Client: An exposed phenylalanine stands out on this patch of phosphopantetheine adenylyltransferase from Bacillota. How does my 75-residue minibinder meet it?

Target: MKVIYPGSFDPLTLGHIDIIKRLSKMFDEVVVAVLINEHKKSVFSLEEREEIIKEQMIKDGIENVSISSFDGLLVNFAKENDIKIVARGLREVTDYEYEKNIAMFNSKLMDGLETIFLLSNPNYSFISSSGVREVATFKGDVSSFVSKEVEERIKVKFEY

Starting binder: GPVADYRILSFEAEKNAERAAAEGYVEDLRTVRRIQEKLEAIDLENTPEEELNRQVREVMPQFSYLLQIQAARRN

The predicted pose of the binder on its target:
Amino acid sequence: MKVIYPGSFDPLTLGHIDIIKRLSKMFDEVVVAVLINEHKKSVFSLEEREEIIKEQMIKDGIENVSISSFDGLLVNFAKENDIKIVARGLREVTDYEYEKNIAMFNSKLMDGLETIFLLSNPNYSFISSSGVREVATFKGDVSSFVSKEVEERIKVKFEY
Amino acid sequence: GPVADYRILSFEAEKNAERAAAEGYVEDLRTVRRIQEKLEAIDLENTPEEELNRQVREVMPQFSYLLQIQAARRN
């Protein structure tokens, strides 16, 4: 059974890694689906984001994760790949209202598409890619939010 | 059904517009206002069920995509 884990992963955080690890133990295959958003400039290129995820999976010895990218609607990506389960992480109560609406409309647009939610580990519930990018803008210490490898890439990208 | 789908979509679009306005996301507000205009153009009372479903399902993906972009920004 396959699951899609969609996100921007700009960059990959310890919270994302935790969710991917947990999904890899629950499902036969996990597709980490990197969203292409041409309206916004990402800090890391699509290629960089995919490479970061791939390197992390190798480092952690996770063999049932594949990385893909998509633009447009998530439901179209799910149809194209014949995958009927989407996983999202929930950090806070306000996330739930937003994520519930996305899941509801996706299920209306694709019969049989189910969304599951994994509650964030309390140790990572305050971590977001946007928060990491904000701290990095001020050349702050991101070591508690990302892997060592991502921290080094941030230091280069933001010219620490 | 399509009437229920219409009402849910209309309600959630209104909530989204209020939040976008409160948070200062001008582009999101413009997008959801256009979605609301498309919904308001649907004649809920006089459109047969099959056609109503078609019209609602033409608008629903636009709102779903807006939500997807908003979620990506938060993460």
């Amino acid at each position: 059974m396959k699951v899609i884990y969609p996100g921007s992963f700009d960059p990959l955080t310890l919270g994302h890694i935790d969710i991917i690890k947990r999904l890899s133990k629950m499902f036969d295959e996990v597709v980490v689906a990197v969203l292409i958003n041409e309206h916004k400039k990402s800090v890391f290129s699509l290629e960089e984001r995919e490479e970061i995820i791939k390197e992390q999976m190798i480092k952690d010895g996770i063999e049932n994760v594949s990385i893909s990218s998509f633009d447009g609607l998530l439901v179209n990506f799910a149809k194209e790949n014949d995958i009927k389960i989407v996983a999202r992480g929930l950090r806070e109560v306000t996330d739930y209202e937003y994520e519930k609406n996305i899941a509801m409309f996706n299920s209306k647009l694709m019969d049989g598409l189910e969304t599951i939610f994994l509650l964030s580990n309390p140790n990572y519930s305050f971590i977001s890619s946007s928060g990491v990018r904000e701290v990095a803008t001020f050349k702050g210490d991101v070591s508690s939010f990302v892997s060592k490898e991502v921290e080094e890439r941030i230091k280069v990208k933001f010219e620490y | 059904g399509p009437v229920a789908d219409y009402r849910i979509l209309s309600f959630e679009a209104e909530k989204n517009a209020e939040r976008a306005a409160a948070e200062g996301y001008v582009e999101d507000l413009r997008t959801v206002r256009r979605i609301q205009e498309k919904l308001e153009a649907i004649d809920l009372e006089n459109t047969p069920e099959e056609e109503l479903n078609r019209q609602v399902r033409e608008v629903m993906p636009q709102f779903s995509y807006l939500l997807q972009i908003q979620a990506a920004r938060r993460n």

Consultant: That is target Phe105, surrounded by Ile8, Leu9 and Glu12 from the binder's first helix and Met60, Phe63 and Leu67 from its third. The third helix continues past target Tyr98, and the binder's tail meets target Ser129 and Ser130. Every structure, gain, loss and neutral result here is a computed estimate, not a measurement.

Client: What comes of lysine in place of Leu9, with serine in place of Ala72?

Consultant: This candidate is predicted to bind much more weakly. It has no reliable pose, so its contacts are unknown. Leu9 lies against target Phe105, where a charge may be unwelcome, but the serine could also contribute.

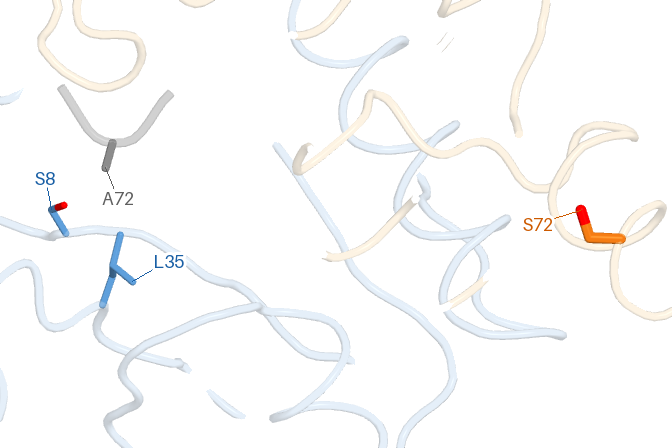
Serine in place of Ala72, overlaid on the parent's pose near target Ser8 and Leu35, with the old side chain gray, the new orange and the target blue. These views use one predicted model apiece and draw its polar contacts as dashes; the discussion ignores those that don't recur across predictions.

Client: And methionine in place of Ile69, with leucine in place of Ala71?

Consultant: The pair is predicted to bind more tightly. Both original third-helix residues only graze the target. Met69 now rests on target Leu35 and Asn37, and Leu71 on target Tyr98, Glu99 and Ile102, probably filling unused space. Both mutations enter the parent sequence, on which subsequent candidates build.

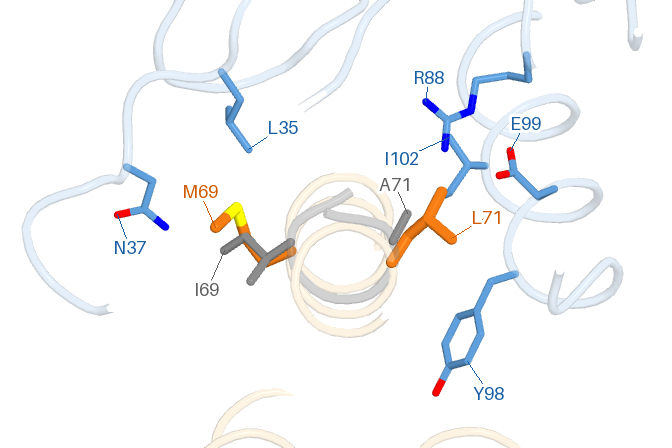
Methionine in place of Ile69 and leucine in place of Ala71, with target Leu35, Asn37, Tyr98 and Ile102.

Client: What about alanine in place of Pro61 and glutamine in place of Asn75?

Consultant: This candidate is predicted to bind more tightly, and becomes the parent sequence. Ala61 keeps the contact with target Leu109 and may suit the helix better than proline. In the tail, Gln75 hydrogen-bonds to target Arg88 instead of Arg91, retaining the backbone bonds. Either mutation could be responsible.

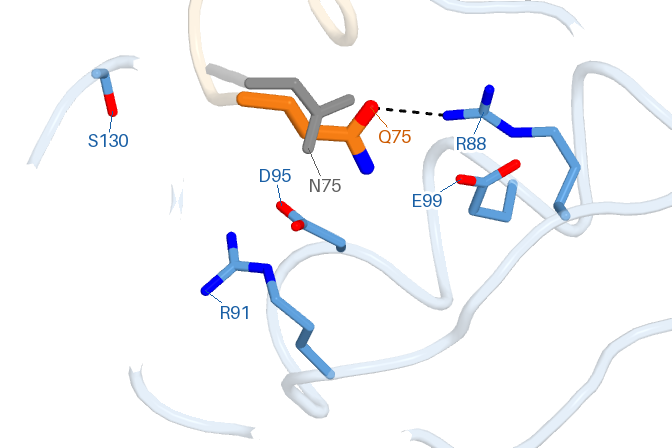
Glutamine in place of Asn75, with target Arg88, Arg91 and Ser130.

Client: Proline in place of Arg19, plus isoleucine in place of Leu67?

Consultant: Together they are predicted to bind much more weakly, with no dependable pose. In the parent, both residues touch target Tyr98, and Leu67 also meets target Asn101, Ile102 and Phe105. Proline may disrupt the first helix, and isoleucine's branching may fit poorly.

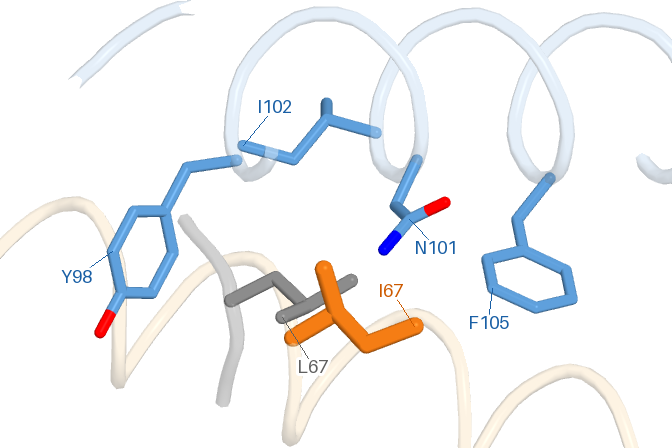
Isoleucine in place of Leu67, overlaid on the parent's pose beside target Tyr98, Asn101, Ile102 and Phe105.

Client: How does leucine in place of Ala61 fare?

Consultant: It is predicted to bind more weakly. Leucine keeps target Leu109 and adds Leu73, so the contacts alone don't explain the loss.

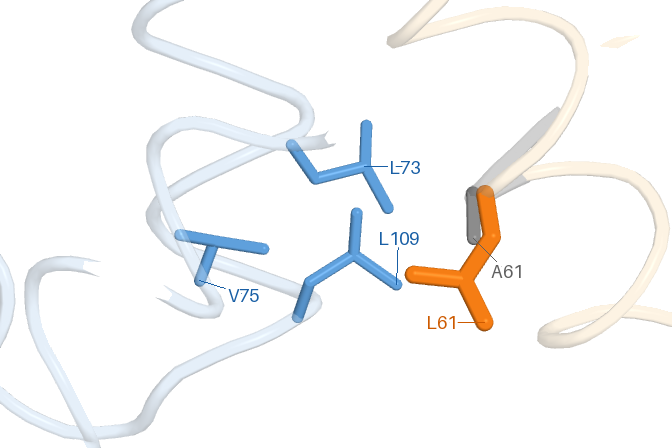
Leucine in place of Ala61, with target Leu73 and Leu109.

Client: Tyrosine in place of Leu67, with phenylalanine in place of Ala72?

Consultant: The prediction is weaker binding. Tyr67 adds a hydrogen bond to target Asn101, and Phe72 reaches target Pro6, Gly7 and Leu35, but binder Ile8 leaves target Phe105. Accommodating the rings may shift the binder.

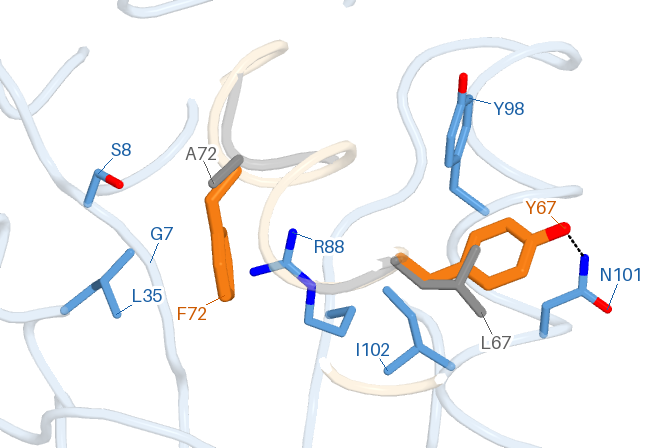
Tyrosine in place of Leu67 and phenylalanine in place of Ala72, with target Gly7, Leu35 and Asn101.

Client: Glycine in place of Arg57 and isoleucine in place of Gln68?

Consultant: That candidate is predicted to bind more weakly. The third helix gives up hydrogen bonds to the target backbone, from Arg57 to Lys108 and from Gln68 to Gly72 and Leu74. Neither replacement has a side chain that can make them, and Ile68's contact with target Ile102 apparently doesn't compensate.

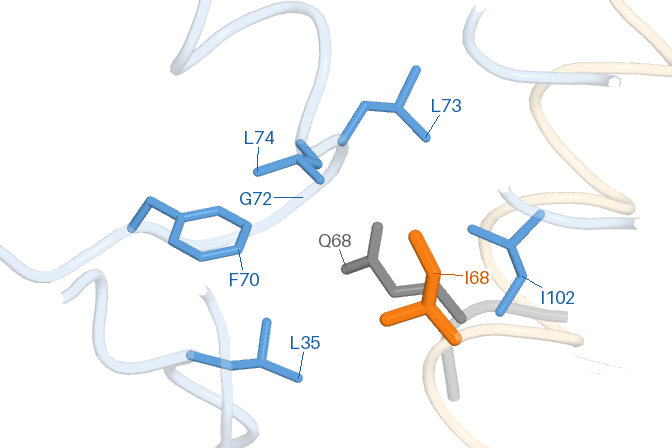
Isoleucine in place of Gln68, with target Gly72, Leu74 and Ile102.

Client: What does tyrosine in place of Ala61 do?

Consultant: Predicted binding weakens. The tyrosine adds contact with target Leu73 and a hydrogen bond to target Lys79, while binder Arg57 ends up near that lysine's like charge. Since leucine also loses ground here, bulk may be the shared problem.

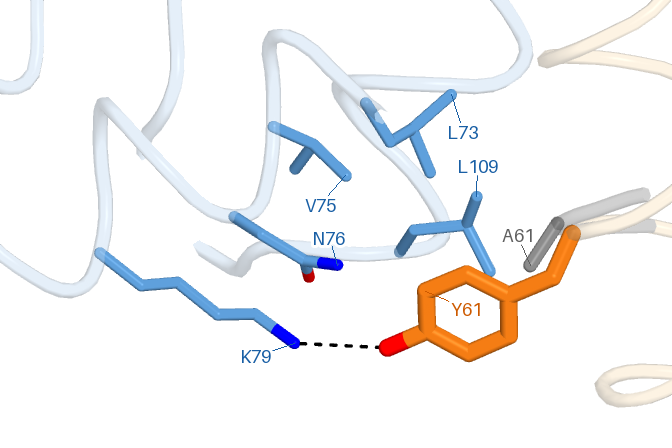
Tyrosine in place of Ala61, with target Leu73, Lys79 and Leu109.

Client: And tyrosine in place of Leu67, now with glutamine in place of Arg74?

Consultant: This combination is predicted to bind much more weakly. Tyr67 again bonds to target Asn101, while binder Ile8 loses target Met104 and Phe105. Gln74 makes a backbone bond to target Ser130 but lacks arginine's contact with Tyr98. Both Tyr67 candidates disturb Ile8, which casts suspicion on the tyrosine without isolating it.

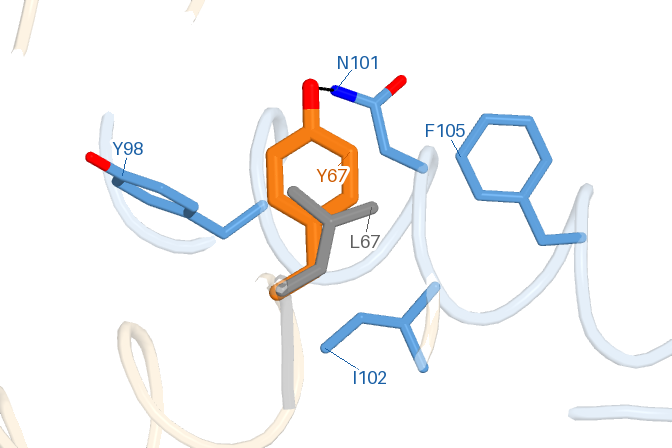
Tyrosine in place of Leu67, with target Tyr98, Asn101 and Phe105.

Client: Valine in place of Ser64?

Consultant: With valine, the binder is predicted to bind more tightly. This third-helix position trades a hydrogen bond to target Asn106 for packing against target Leu73 and Phe105. A compact nonpolar group seems to suit those greasy neighbours, even though binder residues 61, 65 and 67 shed some contact. Val64 joins the parent sequence.

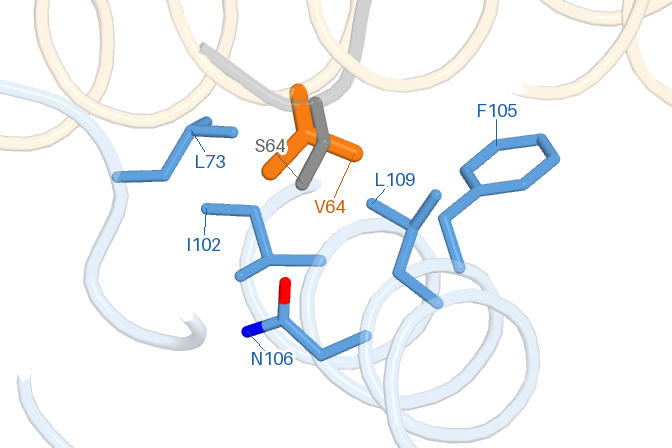
Valine in place of Ser64, with target Leu73, Phe105 and Asn106.

Client: How about isoleucine in place of Asn16 and asparagine in place of Tyr65?

Consultant: They are predicted to bind more weakly. Ile16, on the first helix, settles against target Tyr98, but Asn65 makes no lasting contact where the tyrosine covers target Gly72. Binder Arg74 also loses its bonds to target Thr94 and Asp95. Those losses may outweigh the gain.

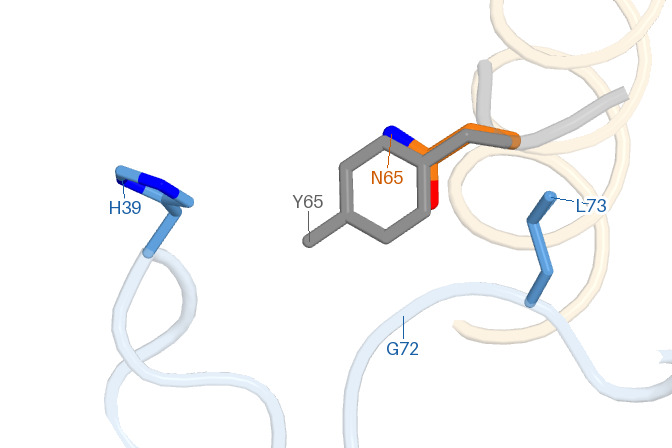
Asparagine in place of Tyr65, with target Gly72 and Leu73.

Client: Alanine in place of Leu71, on its own?

Consultant: The reversion is predicted to bind more weakly. Leucine nestles among target Asp95, Tyr98, Glu99 and Ile102, whereas alanine scarcely reaches the latter two. This isolates a contribution from Leu71, probably through filling that hollow.

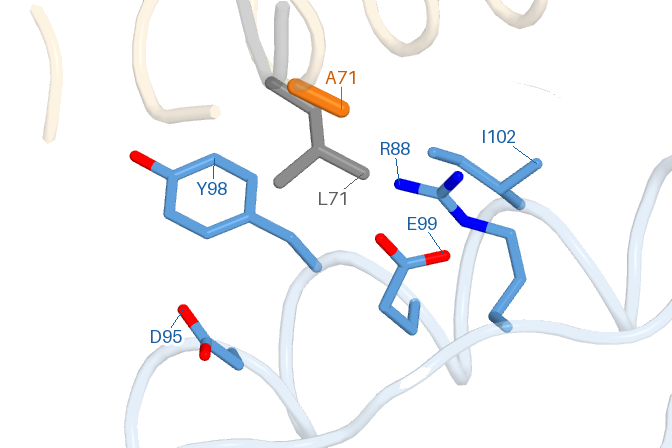
Alanine in place of Leu71, with target Asp95, Tyr98, Glu99 and Ile102.

Client: Leucine in place of Lys15, with valine in place of Arg19?

Consultant: Weaker binding is predicted. Valine cannot reproduce Arg19's salt bridge to target Glu97 or its hydrogen bond to Tyr98. Leu15 finds target Phe105, but the first helix appears to shift, with binder Asp5 leaving target Lys108 and binder Ile8 leaving target Met104.

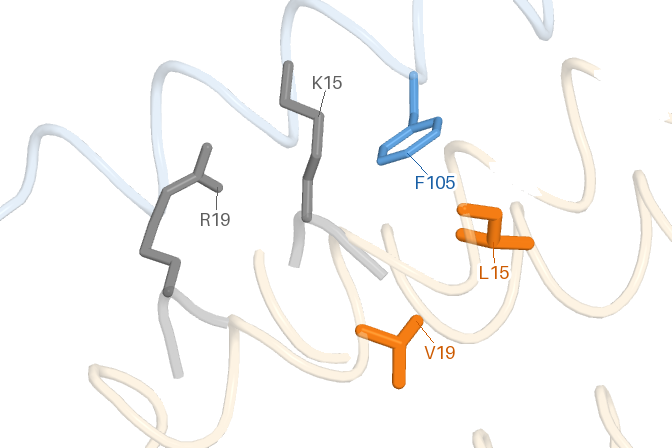
Leucine in place of Lys15 and valine in place of Arg19, with target Phe105 and the old binder overlaid on the new pose.

Client: What about glutamate in place of Ala72?

Consultant: It is predicted to bind about as tightly as the parent sequence, which stays. Where alanine hardly makes contact, glutamate hydrogen-bonds to target Ser8 and Asn37 and pairs with target Lys40. The cost of stripping water from its charge may cancel those gains.

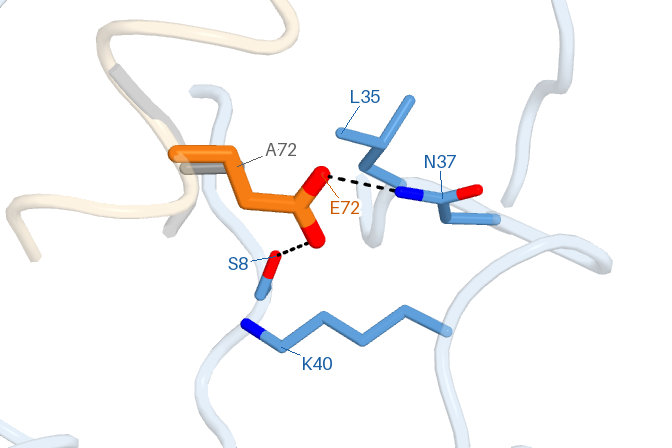
Glutamate in place of Ala72, with target Ser8, Asn37 and Lys40.

Client: Phenylalanine in place of Met60?

Consultant: That single mutation is predicted to bind much more weakly. Methionine spans target Phe105, Lys108 and Leu109, and the ring loses Leu109. A flexible chain probably follows this surface better than a rigid one, though the contacts hardly account for so large a drop.

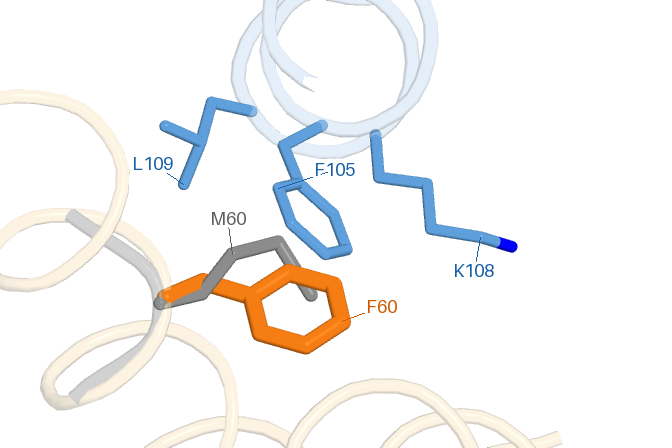
Phenylalanine in place of Met60, with target Phe105, Lys108 and Leu109.

Client: Glutamate in place of Asp5, plus phenylalanine in place of Glu12?

Consultant: This candidate is predicted to bind more weakly. Glu5 still touches target Lys108 but loses the salt bridge. Phe12 gains target Met104 while forfeiting the hydrogen bond to Asn101. Either polar loss could matter.

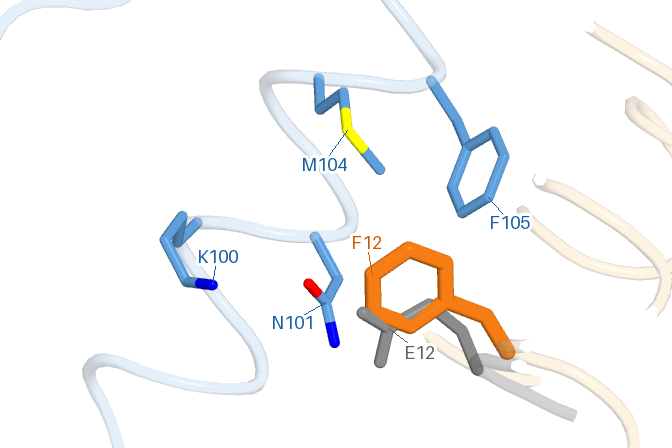
Phenylalanine in place of Glu12, with target Asn101, Met104 and Phe105.

Client: And isoleucine in place of Met69, with serine in place of Gln75?

Consultant: Predicted binding is essentially unchanged, and the parent sequence stands. Ile69 withdraws from target Leu35, and Ser75 keeps only the backbone bond to target Ser130. New salt bridges, from binder Lys15 and Arg19 to target Glu97 and Asp95, may compensate, or these positions may simply be tolerant.

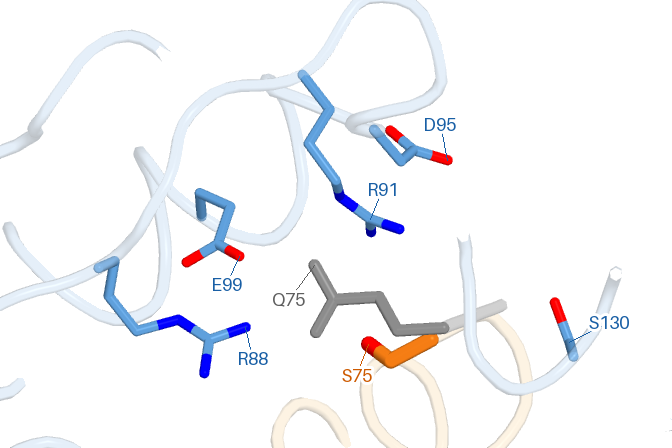
Serine in place of Gln75, with target Arg88 and Ser130.

Client: Methionine in place of Phe63 and phenylalanine in place of Leu71?

Consultant: The pair is predicted to bind much more weakly. Met63 still meets target Phe105, and Phe71 keeps leucine's neighbours, so their own contacts offer no explanation. Binder Arg74 loses its salt bridge to target Asp95, perhaps reflecting crowding by the ring, but neither mutation is tested alone.

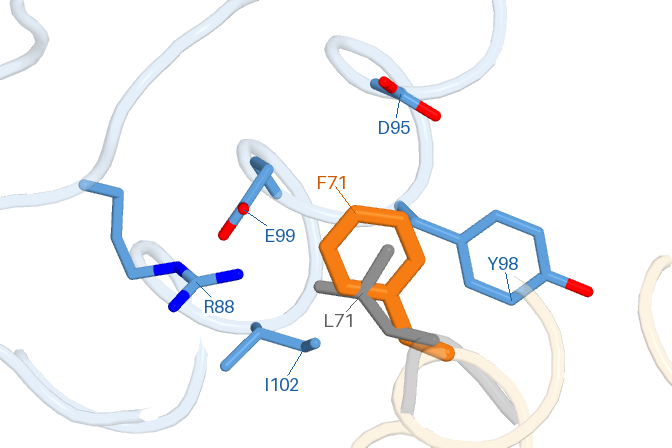
Phenylalanine in place of Leu71, with target Asp95, Tyr98, Glu99 and Ile102.

Client: What of isoleucine in place of Ala61, with alanine in place of Leu71?

Consultant: It is predicted to bind more weakly. Ile61 presses on target Leu73 and Leu109, but Ala71 largely vacates its hollow, and binder Gln75 loses bonds to target Arg88 and Ser130. Extra packing at 61 apparently cannot replace Leu71.

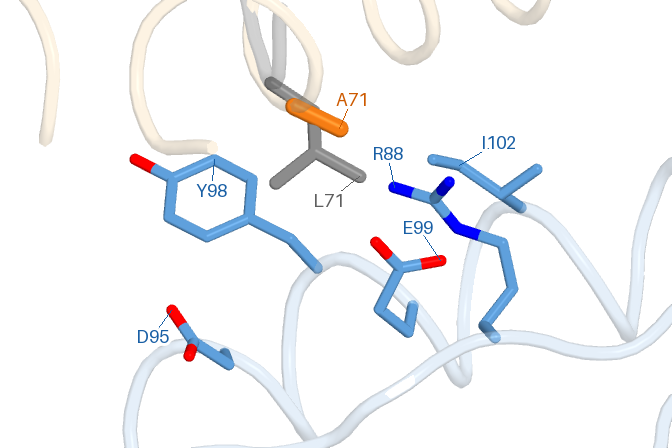
Alanine in place of Leu71, with target Arg88, Glu99 and Ile102.

Client: Which design comes out best overall?

Consultant: The one carrying Ala61, Val64, Met69, Leu71 and Gln75. It is predicted to bind much more tightly than the starting binder, with a confidently modelled interface.

Its sequence: GPVADYRILSFEAEKNAERAAAEGYVEDLRTVRRIQEKLEAIDLENTPEEELNRQVREVMAQFVYLLQMQLARRQ

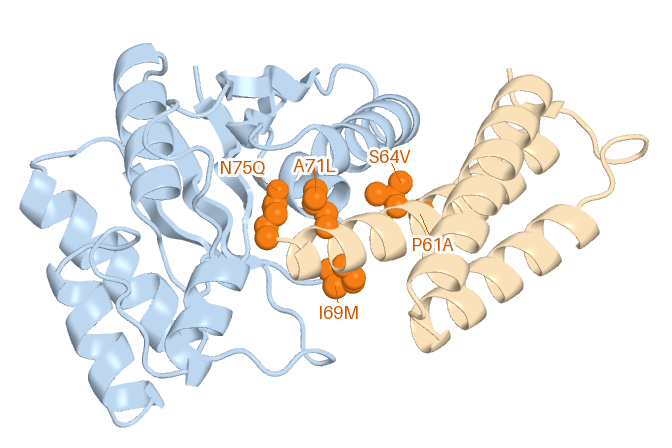
The whole final complex, with the target pale blue, the binder pale orange and side chains that differ from the start as orange spheres.

Client: So what does this target want from a binder?

Consultant: The predictions favor nonpolar side chains of closely matched size along the binder's third helix. The clearest cases are flexible methionine at 60 against target Phe105, Lys108 and Leu109, compact valine at 64 between target Leu73 and Phe105, and leucine at 71 beside target Tyr98 and Ile102. Binder Ile8, Leu9, Phe63 and Leu67 complete that face.

Around it, they favor keeping the binder's polar links: Asp5 to target Lys108, Glu12 to Asn101, Arg19 to Glu97, Arg74 to Asp95, and Arg57 and Gln68 to the target backbone. That evidence is less direct, because those mutations come in pairs. Binder positions 69, 72 and 75 appear to allow some variation.

The predictions argue against bulk at 61, an aromatic ring at 60 and shrinking 71 to alanine. More tentatively, they disfavor rings at 67 or 71, a charge at 9 and proline within the first helix. Added contacts alone do not assure tighter predicted binding, so match each side chain to the space available.